# Fitting a helical minibinder to a polyketide cyclase/dehydrase

The surface this binder covered, on a polyketide cyclase/dehydrase from Moritella viscosa, had two characters. On one side lay strands and a loop rich in charged side chains, and on the other a largely hydrophobic helical patch.

Target sequence: MMEIKTEINIGASVKDVWKVFTDLNGHAEWNPFLTEINGSLNVGKAVDITVKLEGRKPEIAKVILKELKHEKEAVFLMNKWPLIKGRHYFRLESTSDNETKFIHGEVFTGLIPFFAGAKLYPLFHSAFESMNLALKNRIE

Starting binder, 78 residues: SLKQLIAALIMLRAFKKKELRELREELEKLKESPDPERIKEVEEEIRYTENSIDLIEMAIEAVRERAEKEAEEGGEGQ

Predicted complex (target, then binder):
Amino acid sequence: MMEIKTEINIGASVKDVWKVFTDLNGHAEWNPFLTEINGSLNVGKAVDITVKLEGRKPEIAKVILKELKHEKEAVFLMNKWPLIKGRHYFRLESTSDNETKFIHGEVFTGLIPFFAGAKLYPLFHSAFESMNLALKNRIE
Amino acid sequence: SLKQLIAALIMLRAFKKKELRELREELEKLKESPDPERIKEVEEEIRYTENSIDLIEMAIEAVRERAEKEAEEGGEGQ
């Protein structure tokens, strides 16, 4: 098992953060990690994402939207068992009227994280932090 | 064993490469009798199969690196 959990404070309301985050087509303009997102935010439906990690070619992954709580949480499942499974989650917590804590994490299981987790962890952690900062910069 | 796991992953890769060839053949046949909805489905399956092959290759590399490190730590007779 390999778990990444990051967070960042964004000087904007949860409504404003959610609007930018859920504009799926807009990710191609600002997101260094999920460089293209195609699909719609319908629970139970697939979304195609292009994942970019430093030093690796971009990879297209199919994920399923499992949970969507308006202005609070989105959860996506990528399932390529036994190679890898990922539960990718995003949470918004209002810390004041114009400040949001953006929580960004993922739990990976399978052969790839079991054998290569130590090598992959810093790549994903850095990519998550880069996305978090880019989102902050996009909004602020 | 790690060697047995690598062998199993190589067999899985071969199976997926066969599936990819079959999908590409189906796509070529659709040129003669086009079905746009089926073309989209086959193109999606091709992309997902290619991603699966990339993941299998990543797994093979990871297991090989572990096997190489274990051989170095076990003291080669060299």

Every structure and binding effect described here was computed, and none was measured.

At the start, the binder's second helix spanned both regions. Its Tyr48, Asn51 and Ser52 hydrogen bonded to the target's strands, while Leu55, Met58 and Ala59 rested on target Ile112. Binder Ala62, Val63 and Arg66 gathered around target Phe115, joined by Leu2 and Leu5 from the first helix. Each step made substitutions in the current lead, the best design up to that point.

## The first helix and the hydrophobic patch

Step 1 changed binder Met11 to Arg, and the model suggested that this enhanced recognition of the target. Neither side chain made a lasting contact from this spot on the first helix, so the interface offered no explanation. Arg11 was carried forward.

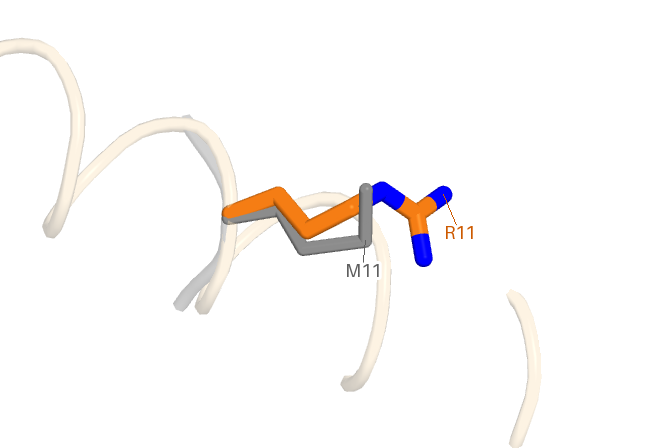
Binder Met11 to Arg, with the old side chain gray and the new one orange; target residues, blue in close-ups, were too distant to draw. Each close-up shows one of several predicted models, with close polar atoms joined by dashes; the discussion ignores those that don't recur across predictions.

In step 2, swapping binder Leu5 to Phe, Leu55 to Trp and Ala62 to Ile left a far weaker predicted binder. Leu55 had nestled against target Lys80, Ile84 and Ile112, Leu5 against Leu111 and Phe115, and Ala62 against Phe115. All three replacements were bulkier, so crowding was a plausible cause, but the variant could not be placed reliably and was dropped.

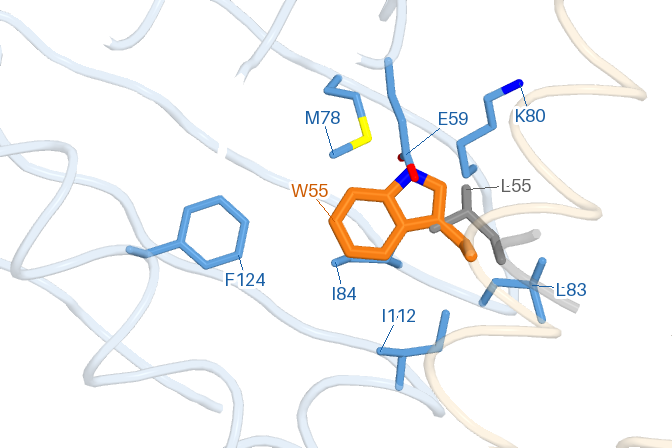
Binder Leu55 to Trp, with target residues including Lys80, Ile84, Ile112 and Phe124.

Step 3 concerned binder Leu55 to Tyr, Ala62 to Arg and Glu65 to Arg: predicted binding worsened greatly. Glu65 had formed a salt bridge with target Lys119, which an arginine would tend to repel, and the other substitutions put larger, more polar groups at hydrophobic contacts. With no trustworthy pose, the blame could not be divided. The current lead stayed.

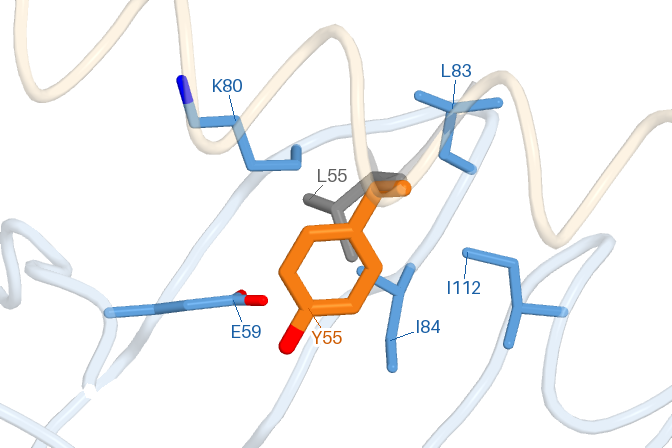
Binder Leu55 to Tyr, overlaid on the earlier design's pose near target Lys80, Ile84 and Ile112.

## Along the target's strands

Step 4, binder Lys17 to Glu and Glu44 to Pro, was flagged for a predicted affinity gain. Position 17, on the first helix, had no stable contact in either form. Glu44, on the second, had sat near target Asp48, and proline removed that pairing of negative charges. Binder Ala59 also regained a contact with target Ile112. Relief of repulsion was a reasonable explanation, though not tested alone, and both substitutions were kept.

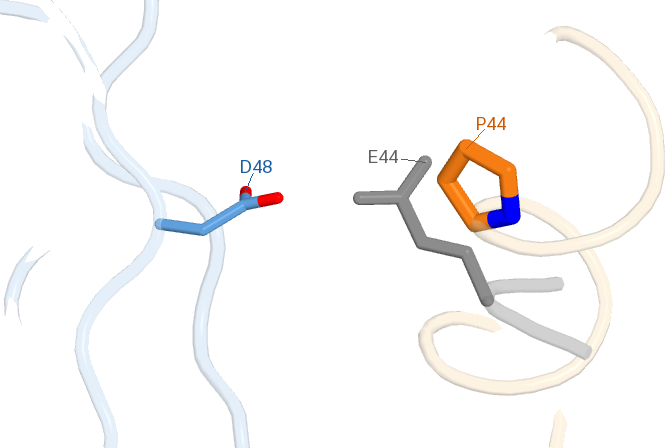
Binder Glu44 to Pro beside target Asp48.

For the step 5 variant, binder Asn51 to Thr and Glu70 to Val, computed binding strength stayed about level. Asn51 had hydrogen bonded to target Glu59, whereas threonine bonded to the backbone of Ile60, perhaps an even trade. Position 70 engaged nothing steadily either way, and a contact gained between binder Met58 and target Arg56 brought no evident benefit. Neither substitution was adopted.

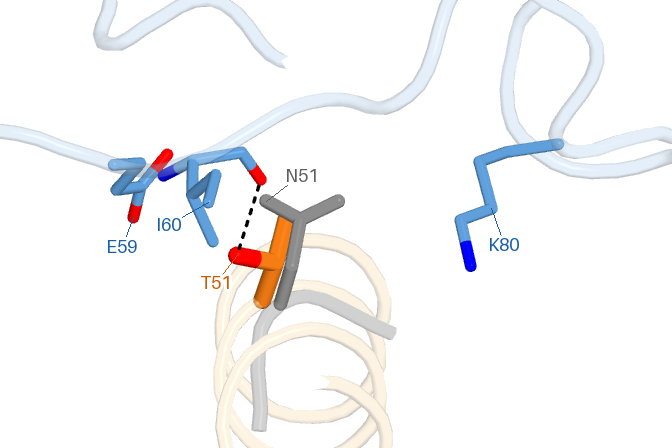
Binder Asn51 to Thr with target Glu59, Ile60 and Lys80.

The model suggested that step 6, binder Lys40 to Arg, Tyr48 to Leu and Leu55 to Gln, severely hindered recognition. Lys40 had no regular partner, but Tyr48 had hydrogen bonded to target Asp48 and lain against Lys62. Leucine could not make that bond, and glutamine brought a polar amide to the hydrophobic site of Leu55. Either might have mattered, but no dependable complex emerged, and the variant was discarded.

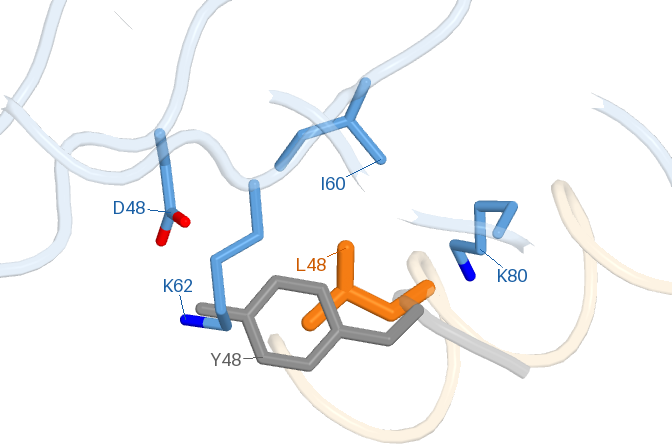
Binder Tyr48 to Leu with target Asp48, Ile60, Lys62 and Lys80.

Swapping binder Lys40 to Arg and Asn51 to Thr in step 7 left a binder predicted to be about equally good. Threonine again exchanged the bond to target Glu59 for one to the Ile60 backbone, and Arg40 found no partner. The current lead was unchanged, but Arg40 now looked an unlikely cause of the loss in step 6.

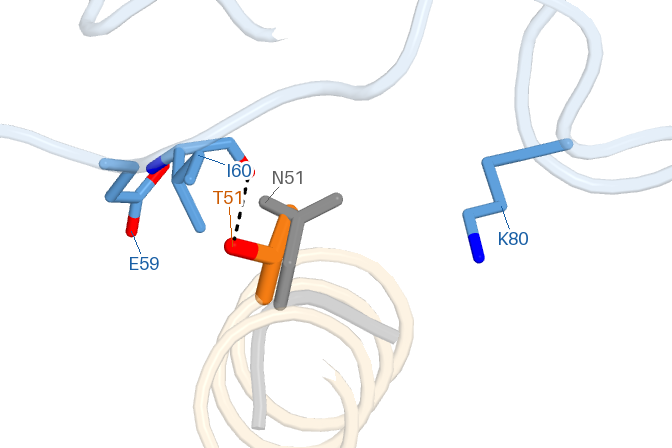
Binder Asn51 to Thr, shown near target Glu59, Ile60 and Lys80.

## Around target Ile112

Step 8 brought binder Ile56 to Leu, Ala59 to Ile and Glu61 to Met: modelled binding worsened. Position 56 kept its contact with target Leu83, and Ile59 reached beyond target Ile112 to Leu111 and Phe115, while position 61 lost a glancing touch with target Lys119. Elsewhere, binder Leu5, Asp54 and Leu55 lost their packing against target Leu111, Glu59 and Ile84, respectively. The local gain may have come at the expense of the wider fit, and the set was rejected.

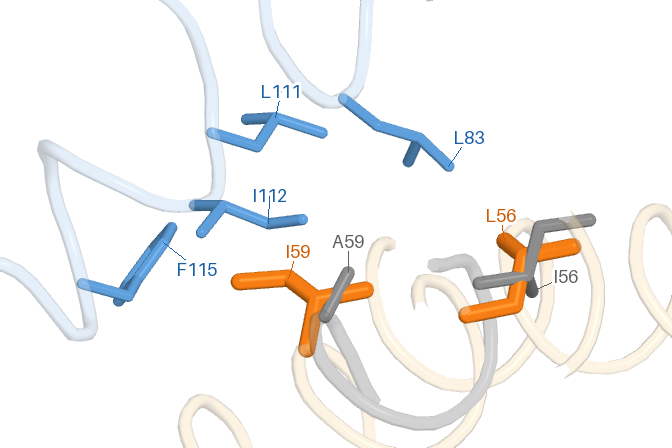
Binder Ala59 to Ile and Ile56 to Leu with target Leu83, Leu111, Ile112 and Phe115.

Step 9, binder Leu55 to Met and Glu65 to Asn, was flagged for a predicted affinity loss. Methionine still met target Lys80 and Ile84 but exchanged Ile112 for Met78. The shorter, neutral Asn65 only grazed target Lys119, where glutamate had made a salt bridge. Either change could have been costly, and neither was kept.

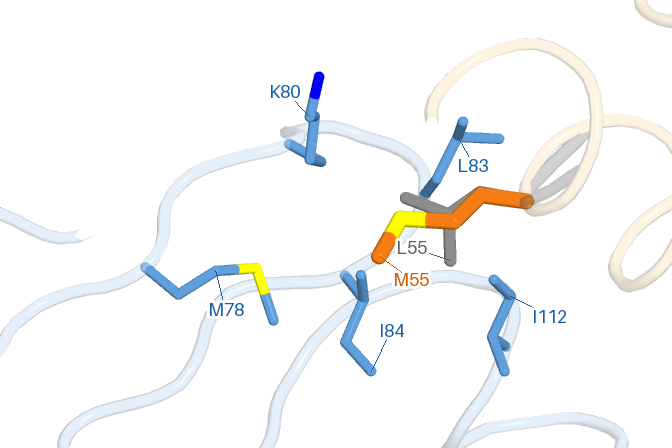
Binder Leu55 to Met with target Met78, Lys80, Leu83, Ile84 and Ile112.

For the binder Met58 to Leu variant of step 10, predicted binding strength persisted. Both side chains leaned on target Ile112, suggesting that either medium-sized hydrophobic residue could serve there. The current lead retained methionine.

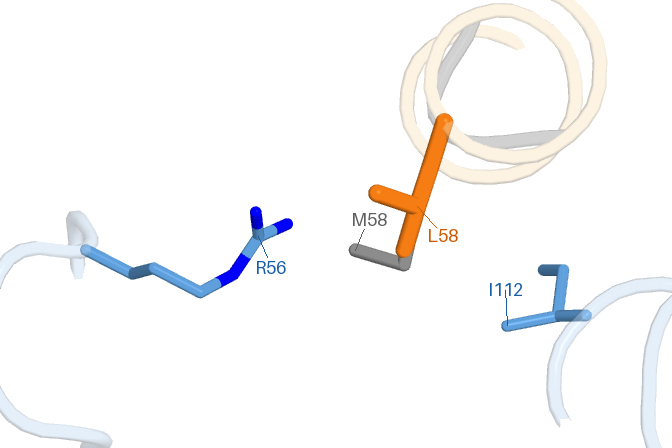
Binder Met58 to Leu with target Arg56 and Ile112.

## From target Ile60 to Phe115

In step 11, the model suggested that binder Arg47 to Met and Val63 to Gln greatly hindered recognition. Arg47 had lain across target Ile60, and Val63 against target Phe115. One substitution removed a positive charge by the strands, and the other put a polar group beside an aromatic ring. The variant's position was too uncertain to show which mattered, and it was set aside.

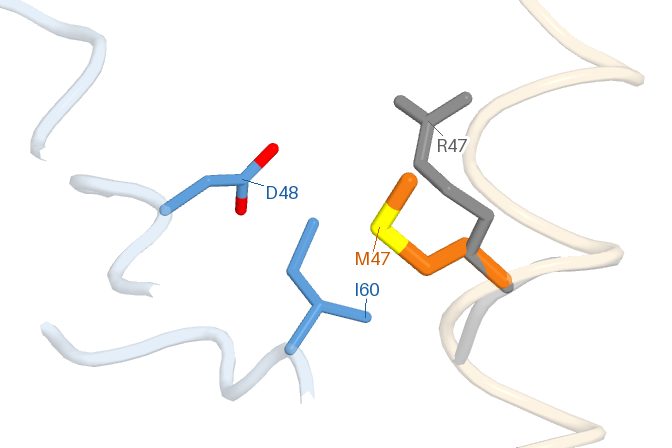
Binder Arg47 to Met, superimposed on the earlier design's pose beside target Asp48 and Ile60.

Swapping binder Asn51 to Ser and Ser52 to Asp in step 12 left expected affinity about the same. Ser51 hydrogen bonded to both target Glu59 and the Ile60 backbone, and Asp52 replaced a hydrogen bond to target Lys80 with a salt bridge. However, binder Arg47 came away from target Ile60, and binder Ile56 from target Leu83, possibly offsetting those gains. The pair was not taken up.

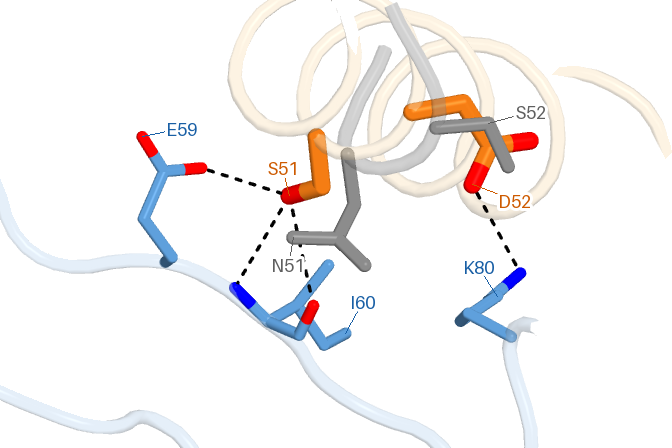
Binder Asn51 to Ser and Ser52 to Asp with target Glu59, Ile60 and Lys80.

Step 13 concerned binder Ala62 to Gly alone: predicted binding held. Without its methyl group, the residue merely brushed target Phe115 and Ala116. Binder Ala59 lost touch with target Ile112, while binder Arg66 gained a hydrogen bond to the backbone of target Phe114, which may have compensated. Alanine stayed in the current lead.

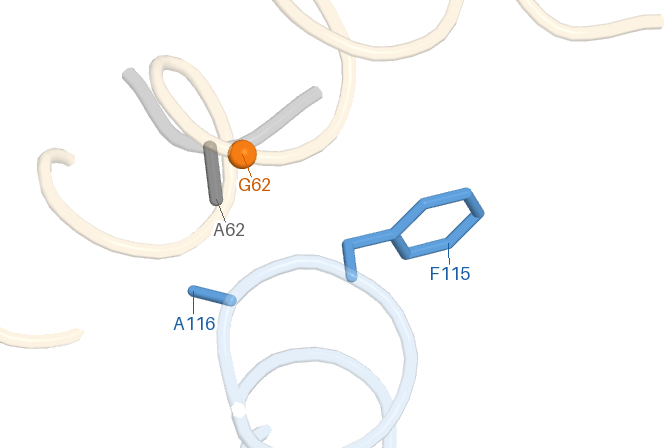
Binder Ala62 to Gly with target Phe115 and Ala116.

## Target Lys80 and the middle of the interface

Step 14, binder Leu55 to Gln by itself, was flagged for a large predicted affinity loss. Glutamine still touched target Ile112 but no longer Lys80 or Ile84. Binder Asn51 lost its hydrogen bond to target Glu59, Asp54 its packing against that residue, and Ala59 its contact with target Ile112.

The site seemed to need a nonpolar side chain, probably because an amide is costly to bury among isoleucines and the hydrocarbon stem of a lysine. The substitution was rejected, and could alone have accounted for step 6.

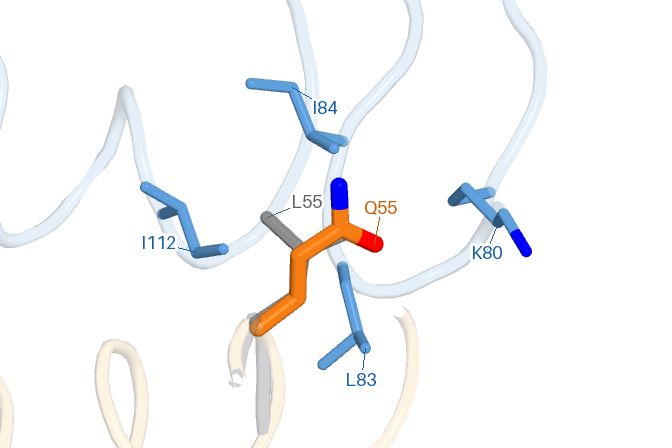
Binder Leu55 to Gln with target Lys80, Leu83, Ile84 and Ile112.

For the step 15 variant, binder Pro44 to Leu, Ser52 to Asp and Ala59 to Leu, computed binding strength grew. Leu44 lightly touched target Asp48 and Ile60, Asp52 formed a salt bridge with target Lys80, and Leu59 spread across target Leu111, Ile112 and Phe115. Binder Tyr48 added contact with target Ala61 and a hydrogen bond to the Lys62 backbone. Binder Asp54 no longer sat close to the like charge of target Glu59, although binder Asn51 lost its bond to that residue and binder Leu5 left target Leu111.

All three substitutions entered the current lead, with no single one earning the credit. Asp52 had appeared in a neutral variant, and Ile59 had reached the same partners as Leu59 in a losing one, so side-chain shape or the accompanying changes probably mattered.

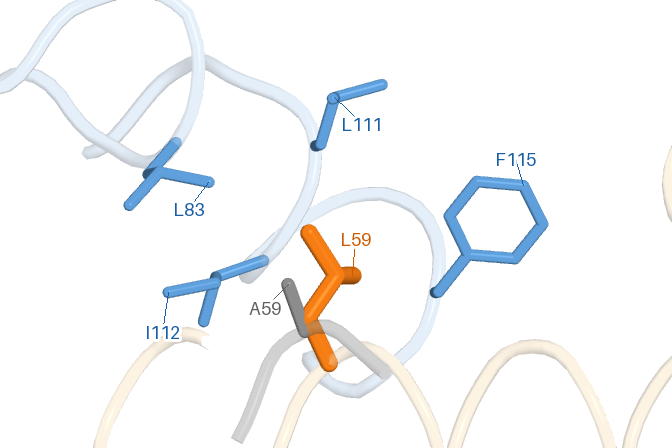
Binder Ala59 to Leu with target Leu83, Leu111, Ile112 and Phe115.

The model suggested that step 16, binder Phe15 to Ala, Asn51 to Thr and Met58 to Leu, enhanced recognition. Position 15, on the first helix, had no persistent contact, and Thr51 kept asparagine's contacts with target Glu59 and the Ile60 backbone. Leu58 retained target Leu120 but gave up Arg56 and Ile112. Binder Leu55 regained target Lys80, while binder Asp54 again neared target Glu59. These shifts did not clearly explain the gain, especially as Thr51 and Leu58 had earlier brought none. All three were carried forward.

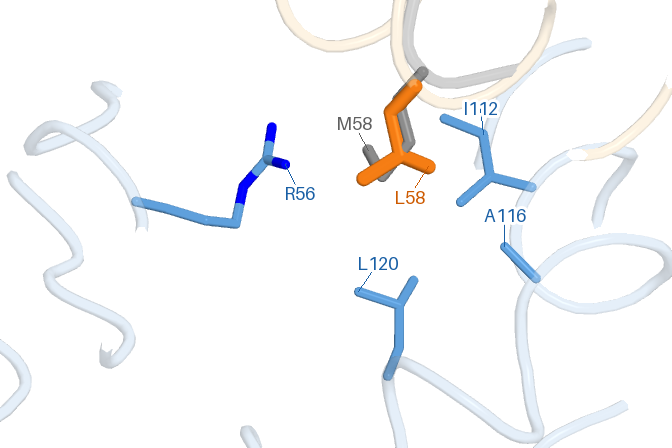
Binder Met58 to Leu with target Arg56, Ile112, Ala116 and Leu120.

In step 17, swapping binder Tyr48 to His and Leu55 to Met left a binder of about equal predicted strength. Histidine preserved the hydrogen bond to target Asp48 and the packing against Ile60, Ala61 and Lys62, though not the backbone bond. Methionine matched leucine's contacts with target Lys80 and Ile112, and binder Thr51 added packing against target Ile60. This tolerance hinted that the lost salt bridge had mattered in step 9, although the background differed. The current lead stood.

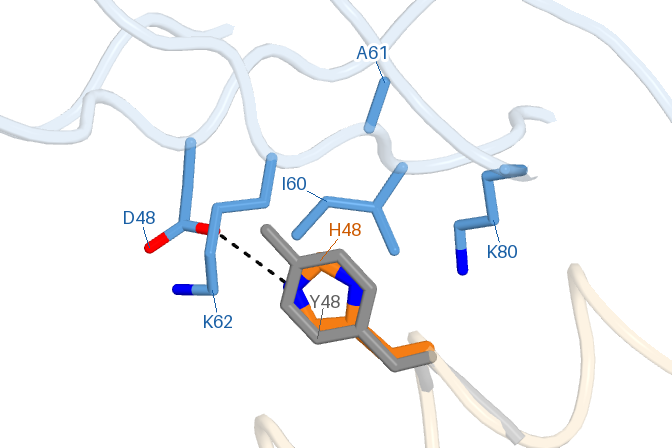
Binder Tyr48 to His with target Asp48, Ile60, Ala61, Lys62 and Lys80.

## The whole interface

The best design came from step 16 and carried Arg11, Ala15, Glu17, Leu44, Thr51, Asp52, Leu58 and Leu59. It was predicted to bind far better than the starting design, with a confidently modelled interface.

Final binder: SLKQLIAALIRLRAAKEKELRELREELEKLKESPDPERIKEVELEIRYTETDIDLIELLIEAVRERAEKEAEEGGEGQ

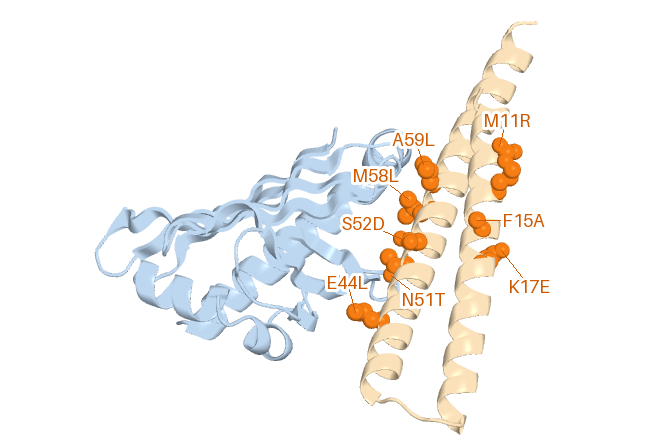
The final complex, with the target pale blue, the binder pale orange and side chains that differ from the start as orange spheres.

Above all, the predictions favored a hydrophobic face on the binder's second helix. Position 55 suited leucine against target Lys80 and Ile112, with methionine tolerated in one setting, and position 58 took either. Binder Leu59 covered target Leu111, Ile112 and Phe115, while binder Leu2, Leu5, Val63, Arg66 and a small residue at 62 surrounded that phenylalanine.

Around this core, the favored designs offered polar partners: a hydrogen-bonding ring at binder position 48 for target Asp48, a small polar residue at 51 for Glu59 or the Ile60 backbone, aspartate at 52 for Lys80, and glutamate at 65 for Lys119. In the final model, binder Arg47 and Asp54 also formed salt bridges with target Glu36 and Lys57, respectively.

The clearest thing to avoid was a polar amide at binder position 55. Less certainly, because the substitutions came in groups, the predictions disfavored aromatic bulk at 55, large residues at 62, a negative charge at 44, and giving up Arg47, Val63 or Glu65.